# Nanobody mutations against a DUF1476 protein

The target was a DUF1476 domain-containing protein from Rhizobiaceae.

Target sequence: MTALKKRAQALENQFARQAEIQFKARVRGSKMVGRWAAYTMGLDDVEAYARTVAVKQVVEPHRLLEQLRQDFSSAGVAVSDADIDSRIHQFIEQATDEIFAGQ

Starting nanobody, numbered sequentially along the chain: QVQLVESGGGLVQAGGSLRLSCVVSGSYDIDTIFGWYRQAPGKQRELVAAILTEDAIYYVDSVKGRFTISKDNAKKTVYLQMNSLKPEDTADYFCNLWRLFTPDDEVWGQGTQVTVSS

Predicted starting complex, target first:
């Protein structure tokens, strides 16, 4: 096997693994975000809300912050966009770390 | 205690269709994510499709529009409908599950071989 062929195979394997990890991290991290948001808003069914957040991350990830802002506003809870964004990144990073630790 | 058994693989000509089934034994909850992966000779296993709910489904770009993942909770079965098959889809296909809050709870099936002839 030539060096070029070995390099091409390694790159393909890296891309496949990256996509898997990003998907799992986004879904797991978004549920963590949802639980935090539900507790902050004092919702009764924390897991049901967290599931809606995970769904949003899969379907429309670019609108996740907007959805959370709207939900906080509707609940009368003041949370800044910066705090929401910080929590999203924090939990996705935590989920990423947990996925690697489970390997 | 959860086990996954795939079936439905086989030999098919390019352009053809196959439907893979993954039967789940044991219990799972609403936070369980099912996925289909594939592994071609000399390559690492790669994610093909994943499902959390009927409205939360992920596909890799190479199969979008051709493959459909679905589940039937009453039958405890996850499906992969594969249409417009290409020789590049030739691989062992594996069913998988994991849970959102339990990172070490991943379970794999034994796989089913799909061969697409040109």
């Amino acid at each position: 096997m030539t060096a070029l062929k070995k390099r091409a195979q390694a790159l393909e394997n890296q891309f496949a693994r990256q996509a898997e990890i990003q998907f799992k991290a986004r879904v797991r991290g978004s549920k963590m975000v949802g639980r935090w948001a539900a507790y902050t808003m004092g919702l009764d069914d924390v897991e049901a809300y967290a599931r809606t957040v995970a769904v949003k991350q899969v379907v429309e990830p670019h609108r996740l912050l907007e959805q959370l802002r709207q939900d906080f506003s509707s609940a009368g809870v003041a949370v800044s966009d910066a705090d929401i964004d910080s929590r999203i990144h924090q939990f996705i990073e935590q989920a990423t770390d947990e996925i690697f630790a489970g390997q | 205690q959860v086990q996954l058994v795939e079936s439905g693989g086989g030999l098919v000509q390019a352009g053809g269709s196959l439907r893979l089934s993954c039967v789940v034994s044991g219990s799972y909850d609403i936070d369980t994510i099912f996925g289909w992966y594939r592994q071609a000779p000399g390559k690492q296993r790669e994610l093909v499709a994943a499902i959390l709910t009927e409205d939360a489904i992920y596909y890799v770009d190479s199969v979008k529009g051709r493959f459909t993942i679905s589940k039937d909770n009453a039958k405890k079965t996850v499906y992969l409908q594969m249409n417009s098959l290409k020789p590049e889809d030739t691989a062992d296909y594996f069913c998988n599950l994991w849970r959102l809050f339990t990172p070490d709870d991943e379970v794999w099936g034994q796989g089913t071989q799909v061969t697409v002839s040109s």

All structures and binding outcomes here were estimated by computation, and none was measured.

## CDR1 and the contacts around target Phe23

Binding after A50V was predicted to be about the same, so the starting design remained the current lead. The binder's Ala50, in CDR2, rested against target Phe23, and valine did likewise, although framework contacts with target Gln9 and Glu20 were lost. The site apparently had room for a slightly larger nonpolar group.

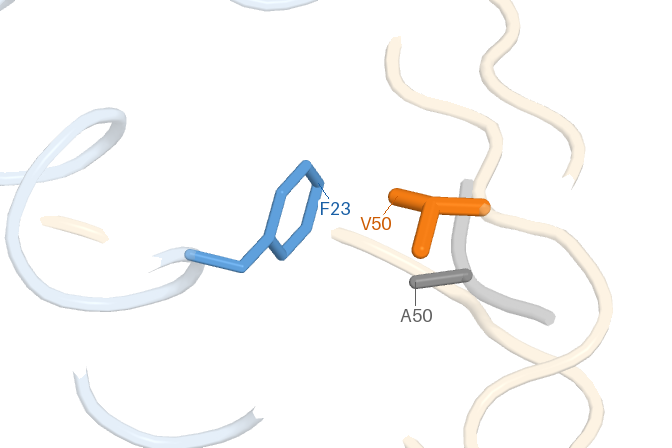
A50V beside target Phe23, with the old side chain gray, the new one orange and the target blue, as in all the close-ups. In every panel, a dashed line is a polar contact in that particular model; the description keeps to bonds found in a majority of the models.

The D31F variant looked like a worse binder in the model and was dropped. Asp31, in CDR1, had formed salt bridges with target Lys31 and Arg51, whereas the variant could not be placed reliably. Removing a negative charge between positive neighbors was the likely cost.

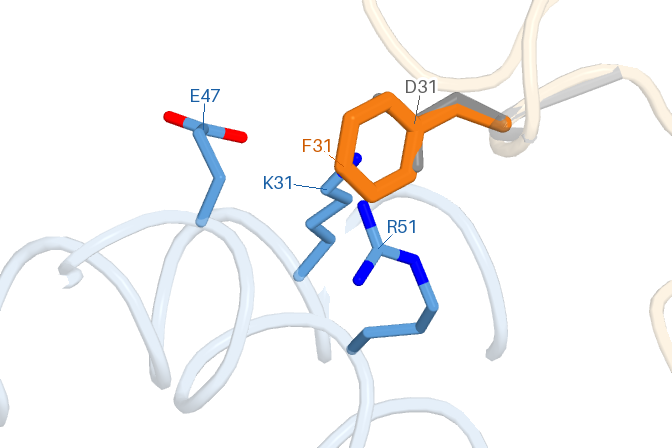
D31F laid onto the earlier pose, with target Lys31, Glu47 and Arg51.

Together, I30E, W98K, L100I and T102W were predicted to destabilize the complex and were discarded. Ile30 had leaned on target Arg51. In CDR3, Trp98 had met target Lys24, Leu100 had covered Val27 and Lys31, and Thr102 had grazed Arg28. No dependable pose emerged. A new lysine beside Lys24 may have been repelled, but no single mutation could be blamed.

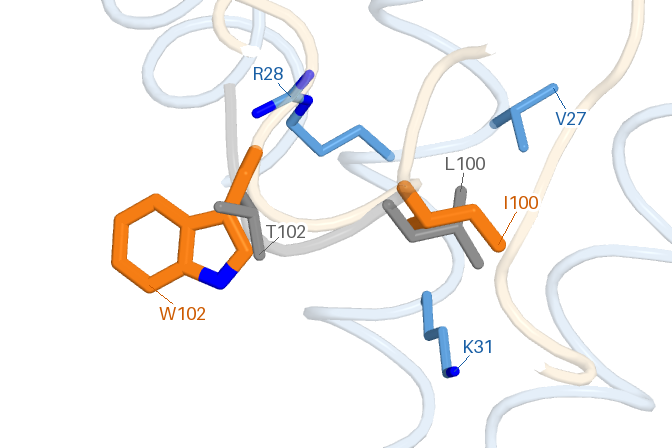
L100I and T102W laid onto the earlier pose, with target Val27, Arg28 and Lys31.

Applied to the current lead, A50N disfavored predicted binding and was not kept. The contact with target Phe23 gave way to an uncertain pose. Since valine had been tolerated, asparagine's polar amide probably suited this spot poorly.

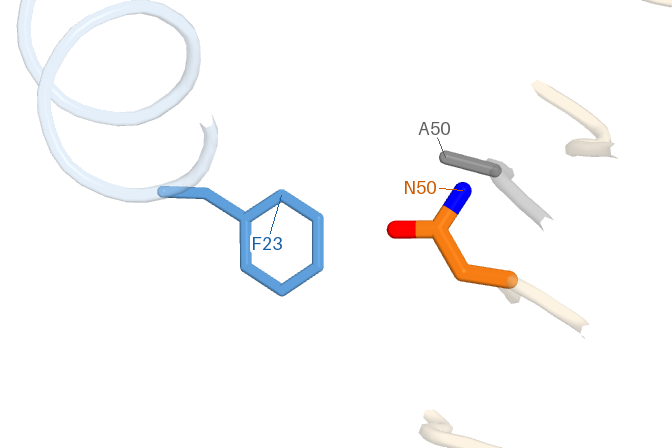
A50N beside target Phe23.

## The CDR loops along the target's helices

The D55V and W98M variant, modelled with the target, seemed no different as a binder, and the lead stood. In CDR2, Val55 settled against target Val59, which Asp55 had only brushed. Met98 preserved tryptophan's contact with target Lys24, suggesting that a flexible nonpolar chain could replace the ring.

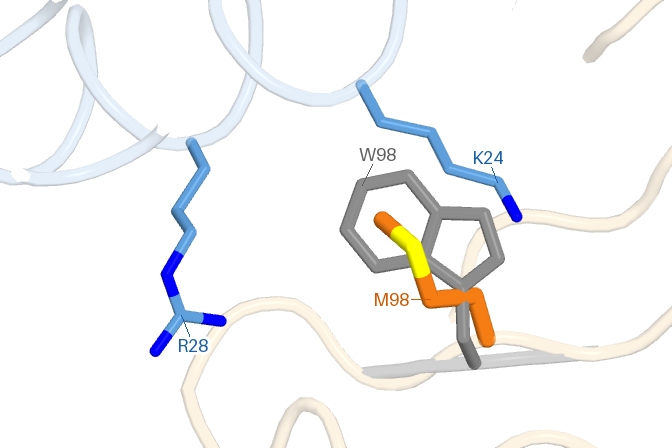
W98M with target Lys24 and Arg28.

Binding after L52N and T102E was predicted to be far weaker, and both were left behind. Leu52, in CDR2, had made no consistent target contact, and Thr102 had only skimmed target Arg28. The variant's placement was unreliable, and those sparse contacts did not explain so large a loss.

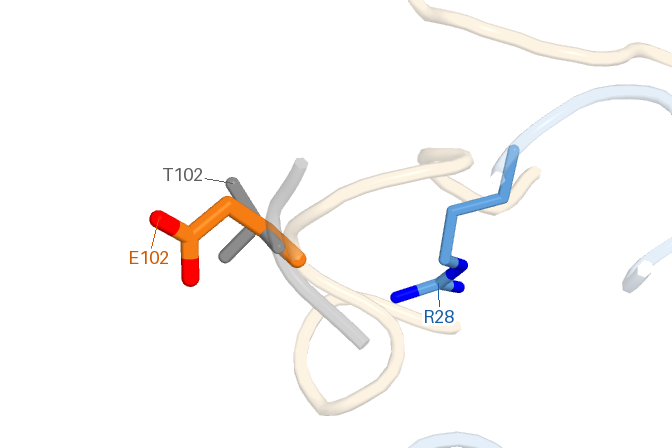
T102E laid onto the earlier pose, with target Arg28.

The I33V variant looked like a better binder in the prediction and became the current lead. Ile33, in CDR1, had lightly touched target Phe23 and Val27, while the shorter valine brushed only Phe23. The contacts offered no clear reason for the gain.

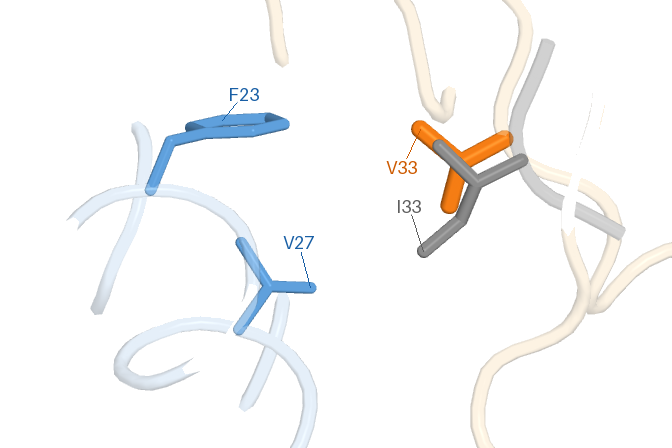
I33V with target Phe23 and Val27.

Paired in CDR3, L100I and P103G were predicted to stabilize the complex greatly, and both were carried forward. Ile100 kept leucine's contacts with target Val27 and Lys31 and added packing and a backbone hydrogen bond to Arg28. Gly103 gave up most of proline's contact with target Arg28 and Glu98.

Elsewhere, binder Phe101 reached target Arg28, Leu52 met target Ala54, and Tyr37 hydrogen-bonded to target Glu20. Salt bridges from binder Asp31 to Arg51 and from binder Arg45 to Glu20 disappeared. Glycine's flexibility may have let the loop settle closer, though neither mutation was tested alone.

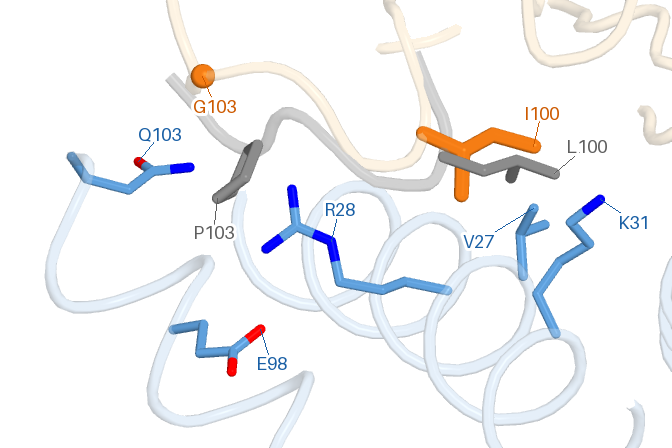
L100I and P103G with target Val27, Arg28, Lys31, Glu98 and Gln103.

## Around target Arg51, Val55 and Val58

Applied to the current lead, L52K and A56L strongly disfavored predicted binding and were rejected. Binder Leu52 had rested on target Ala54 and Val55, and binder Ala56 on target Val55 and Val58. The variant found no reliable pose. A charge on this greasy patch, crowding from the larger leucine, or both could have been responsible.

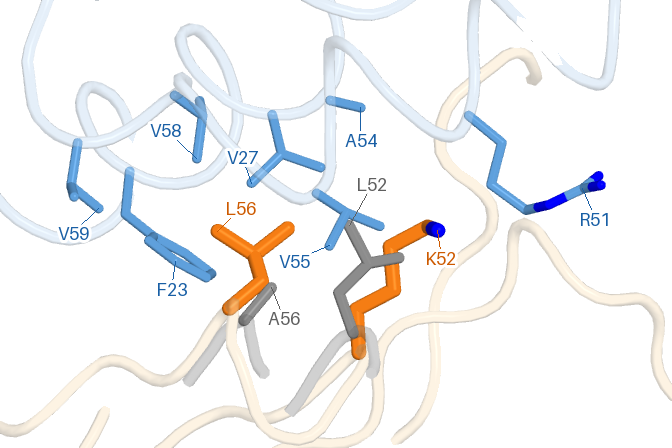
L52K and A56L with nearby target residues, including Ala54, Val55 and Val58.

The I30L variant, modelled in the complex, seemed about as good a binder and was not adopted. Leucine lay against target Arg51 as isoleucine had and added a backbone hydrogen bond. Either shape apparently suited the arginine's hydrocarbon stem.

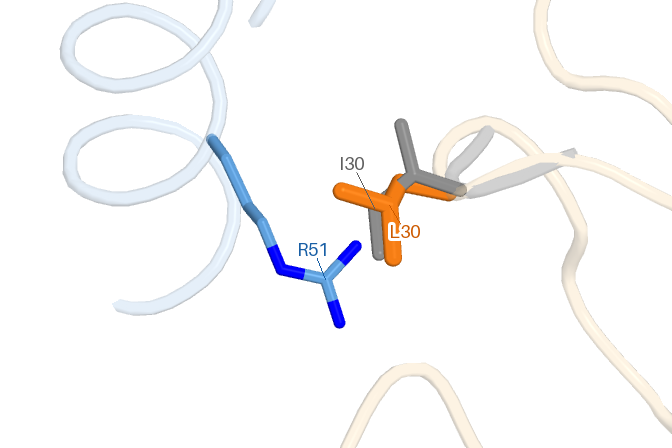
I30L beside target Arg51.

Binding after T53S was predicted to be essentially unchanged, so threonine stayed. This CDR2 residue had grazed target Val55, and serine only skimmed Val55 and Arg51. The missing methyl group probably had contributed little.

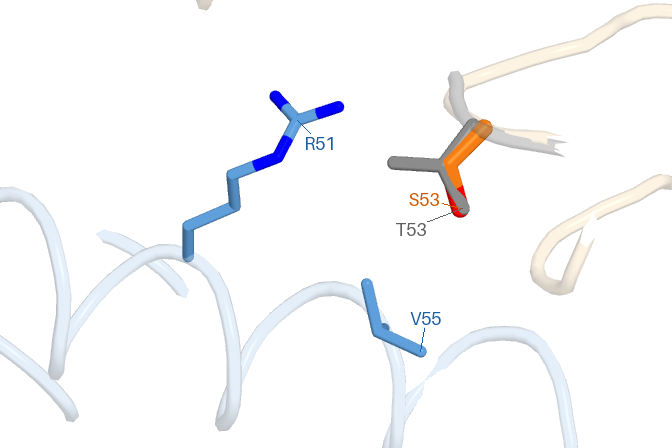
T53S with target Arg51 and Val55.

## From target Lys24 to Arg35

The variant combining I30L, D55G, W98D and D104E looked like a far worse binder in the model and was set aside. Leu30 still met target Arg51, while Gly55 and Glu104 lost faint contacts with target Val59 and Gly102, respectively. Asp98 exchanged tryptophan's packing against target Lys24 and Val27 for a salt bridge to Lys24.

Binder Ile100 also lost target Lys31, Phe101 lost Met32, and Tyr37 lost its hydrogen bond to Glu20. New contacts with target Arg51 and Val58 did not compensate. Reduced nonpolar coverage by CDR3 was a plausible cause, though it was not isolated.

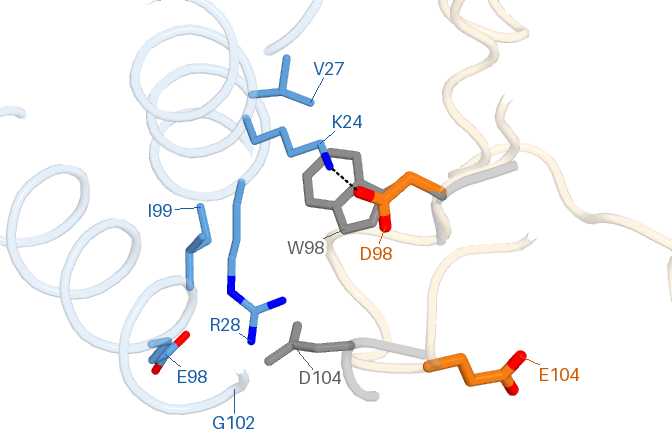
W98D and D104E with nearby target residues, including Lys24, Val27 and Gly102.

Together, Y58F and F101R were predicted to leave the complex about as stable, and the lead was retained. Phe58, in CDR2, met target Phe23 as tyrosine had. Phe101 had spread across target Arg28, Lys31, Met32 and Arg35, whereas Arg101 formed a salt bridge to Glu47 and sat near the like-charged Arg35. That bridge, with a new contact between binder Trp98 and Arg28, may have offset the lost packing.

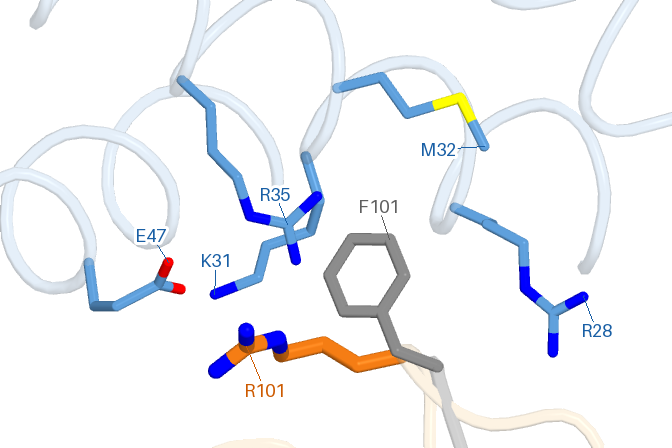
F101R with target Arg28, Lys31, Met32, Arg35 and Glu47.

## CDR2 between target Phe23 and Val58

Applied to the current lead, I30L, D55G, I57T and Y58N favored predicted binding, and all four were carried forward. Leu30 stayed on target Arg51, Gly55 let go of Val59, Thr57 grazed Val58 as isoleucine had, and Asn58 kept tyrosine's contact with Phe23. Binder Leu52 gained target Val58, binder Glu54 gained packing against Arg51, and framework Gly42 hydrogen-bonded to Gln9.

I30L alone had been neutral, which hinted that the CDR2 changes helped that loop settle. Their individual shares remained unknown.

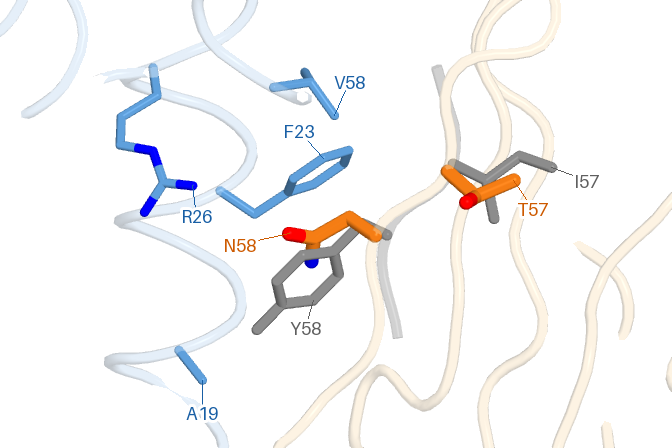
Y58N and I57T with target Ala19, Phe23, Arg26 and Val58.

The D31Y, A50L, L52I and N58F variant, modelled with the target, seemed a far weaker binder and was dropped. Tyr31 traded the salt bridge with target Lys31 for packing against Arg51 and Val55. Ile52 kept target Val58 but lost Ala54 and Val55. Leu50 and Phe58 both met target Phe23, with Phe58 also reaching Ala19, while the framework lost contacts with Gln9, Glu12 and Phe23. The added bulk may have shifted the nanobody, and the result echoed the earlier cost of replacing Asp31 with a ring.

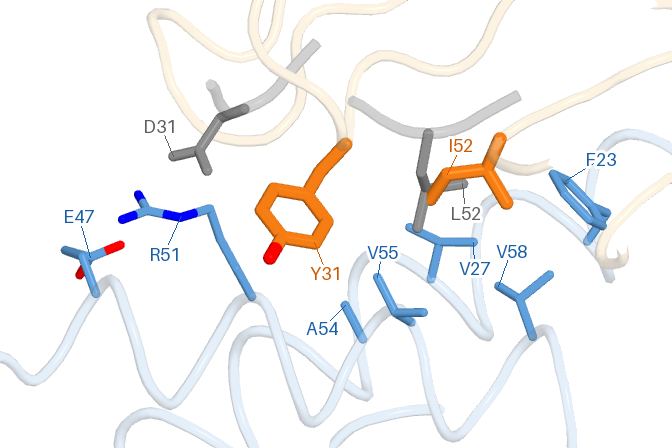
L52I and D31Y with nearby target residues, including Arg51, Ala54, Val55 and Val58.

Binding after T57N, N58R, W98K and I100M was predicted to be far weaker, so the lead stood. The original residues had touched target Val58, Phe23 and the stretch from Lys24 to Lys31, but the variant had no trustworthy pose. Adding positive charges near a surface rich in lysine and arginine may have caused repulsion.

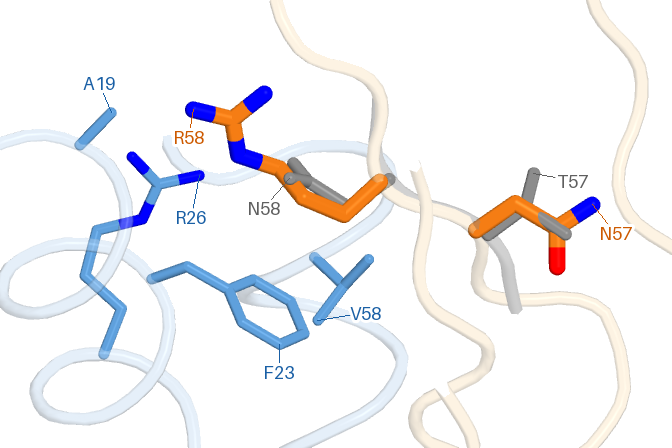
N58R and T57N laid onto the earlier pose, with target Ala19, Phe23, Arg26 and Val58.

The L52S, E54D, T57E and D104L variant looked like a far worse binder in the prediction and was discarded. Binder Leu52 had covered target Ala54, Val55 and Val58, and binder Glu54 had formed a salt bridge with Arg51. Thr57 had brushed target Val58, and Asp104 had rested on Gly102. With the new pose uncertain, lost leucine packing and a shorter reach to Arg51 were only possible explanations.

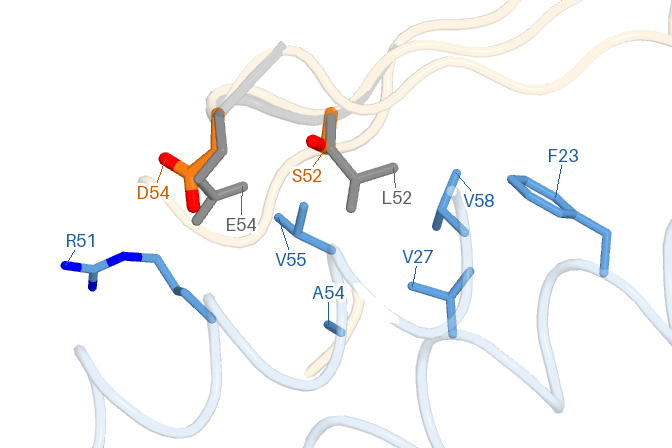
L52S and E54D with nearby target residues, including Arg51, Ala54, Val55 and Val58.

## What this target wants from a binder

The best design carried I30L, I33V, D55G, I57T, Y58N, L100I and P103G. It was predicted to bind far better than the start, with a confidently modelled interface.

Final sequence: QVQLVESGGGLVQAGGSLRLSCVVSGSYDLDTVFGWYRQAPGKQRELVAAILTEGATNYVDSVKGRFTISKDNAKKTVYLQMNSLKPEDTADYFCNLWRIFTGDDEVWGQGTQVTVSS

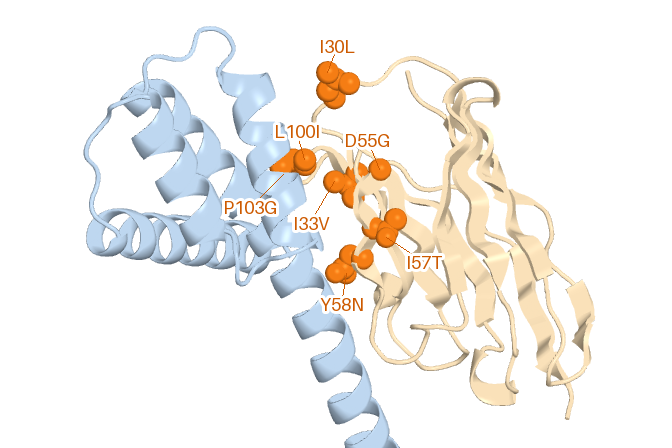
The final complex, with the target pale blue, the binder pale orange and side chains that differ from the start as orange spheres.

The predictions favored nonpolar CDR3 side chains along target Lys24 to Arg35: Trp98, Ile100 and Phe101, with a flexible Gly103 nearby. Met98 and Arg101 were tolerated in paired changes. Around target Phe23, the predictions favored small nonpolar residues at binder positions 33 and 50, while position 58 accepted a ring or asparagine. Binder Leu52 and Ala56 covered the patch at target Val55 and Val58.

Acidic residues complemented this packing in the final model, with binder Asp31 pairing with target Lys31, Glu54 with Arg51, and Glu106 with Lys24. Framework Tyr37, Leu47 and residues 42 to 44 held the target from Gln9 to Phe23.

The predictions argued against an aromatic ring at binder position 31 and asparagine at 50. Every candidate that replaced Leu52 or put a charge at 98 also fared worse, although those mutations always came with others.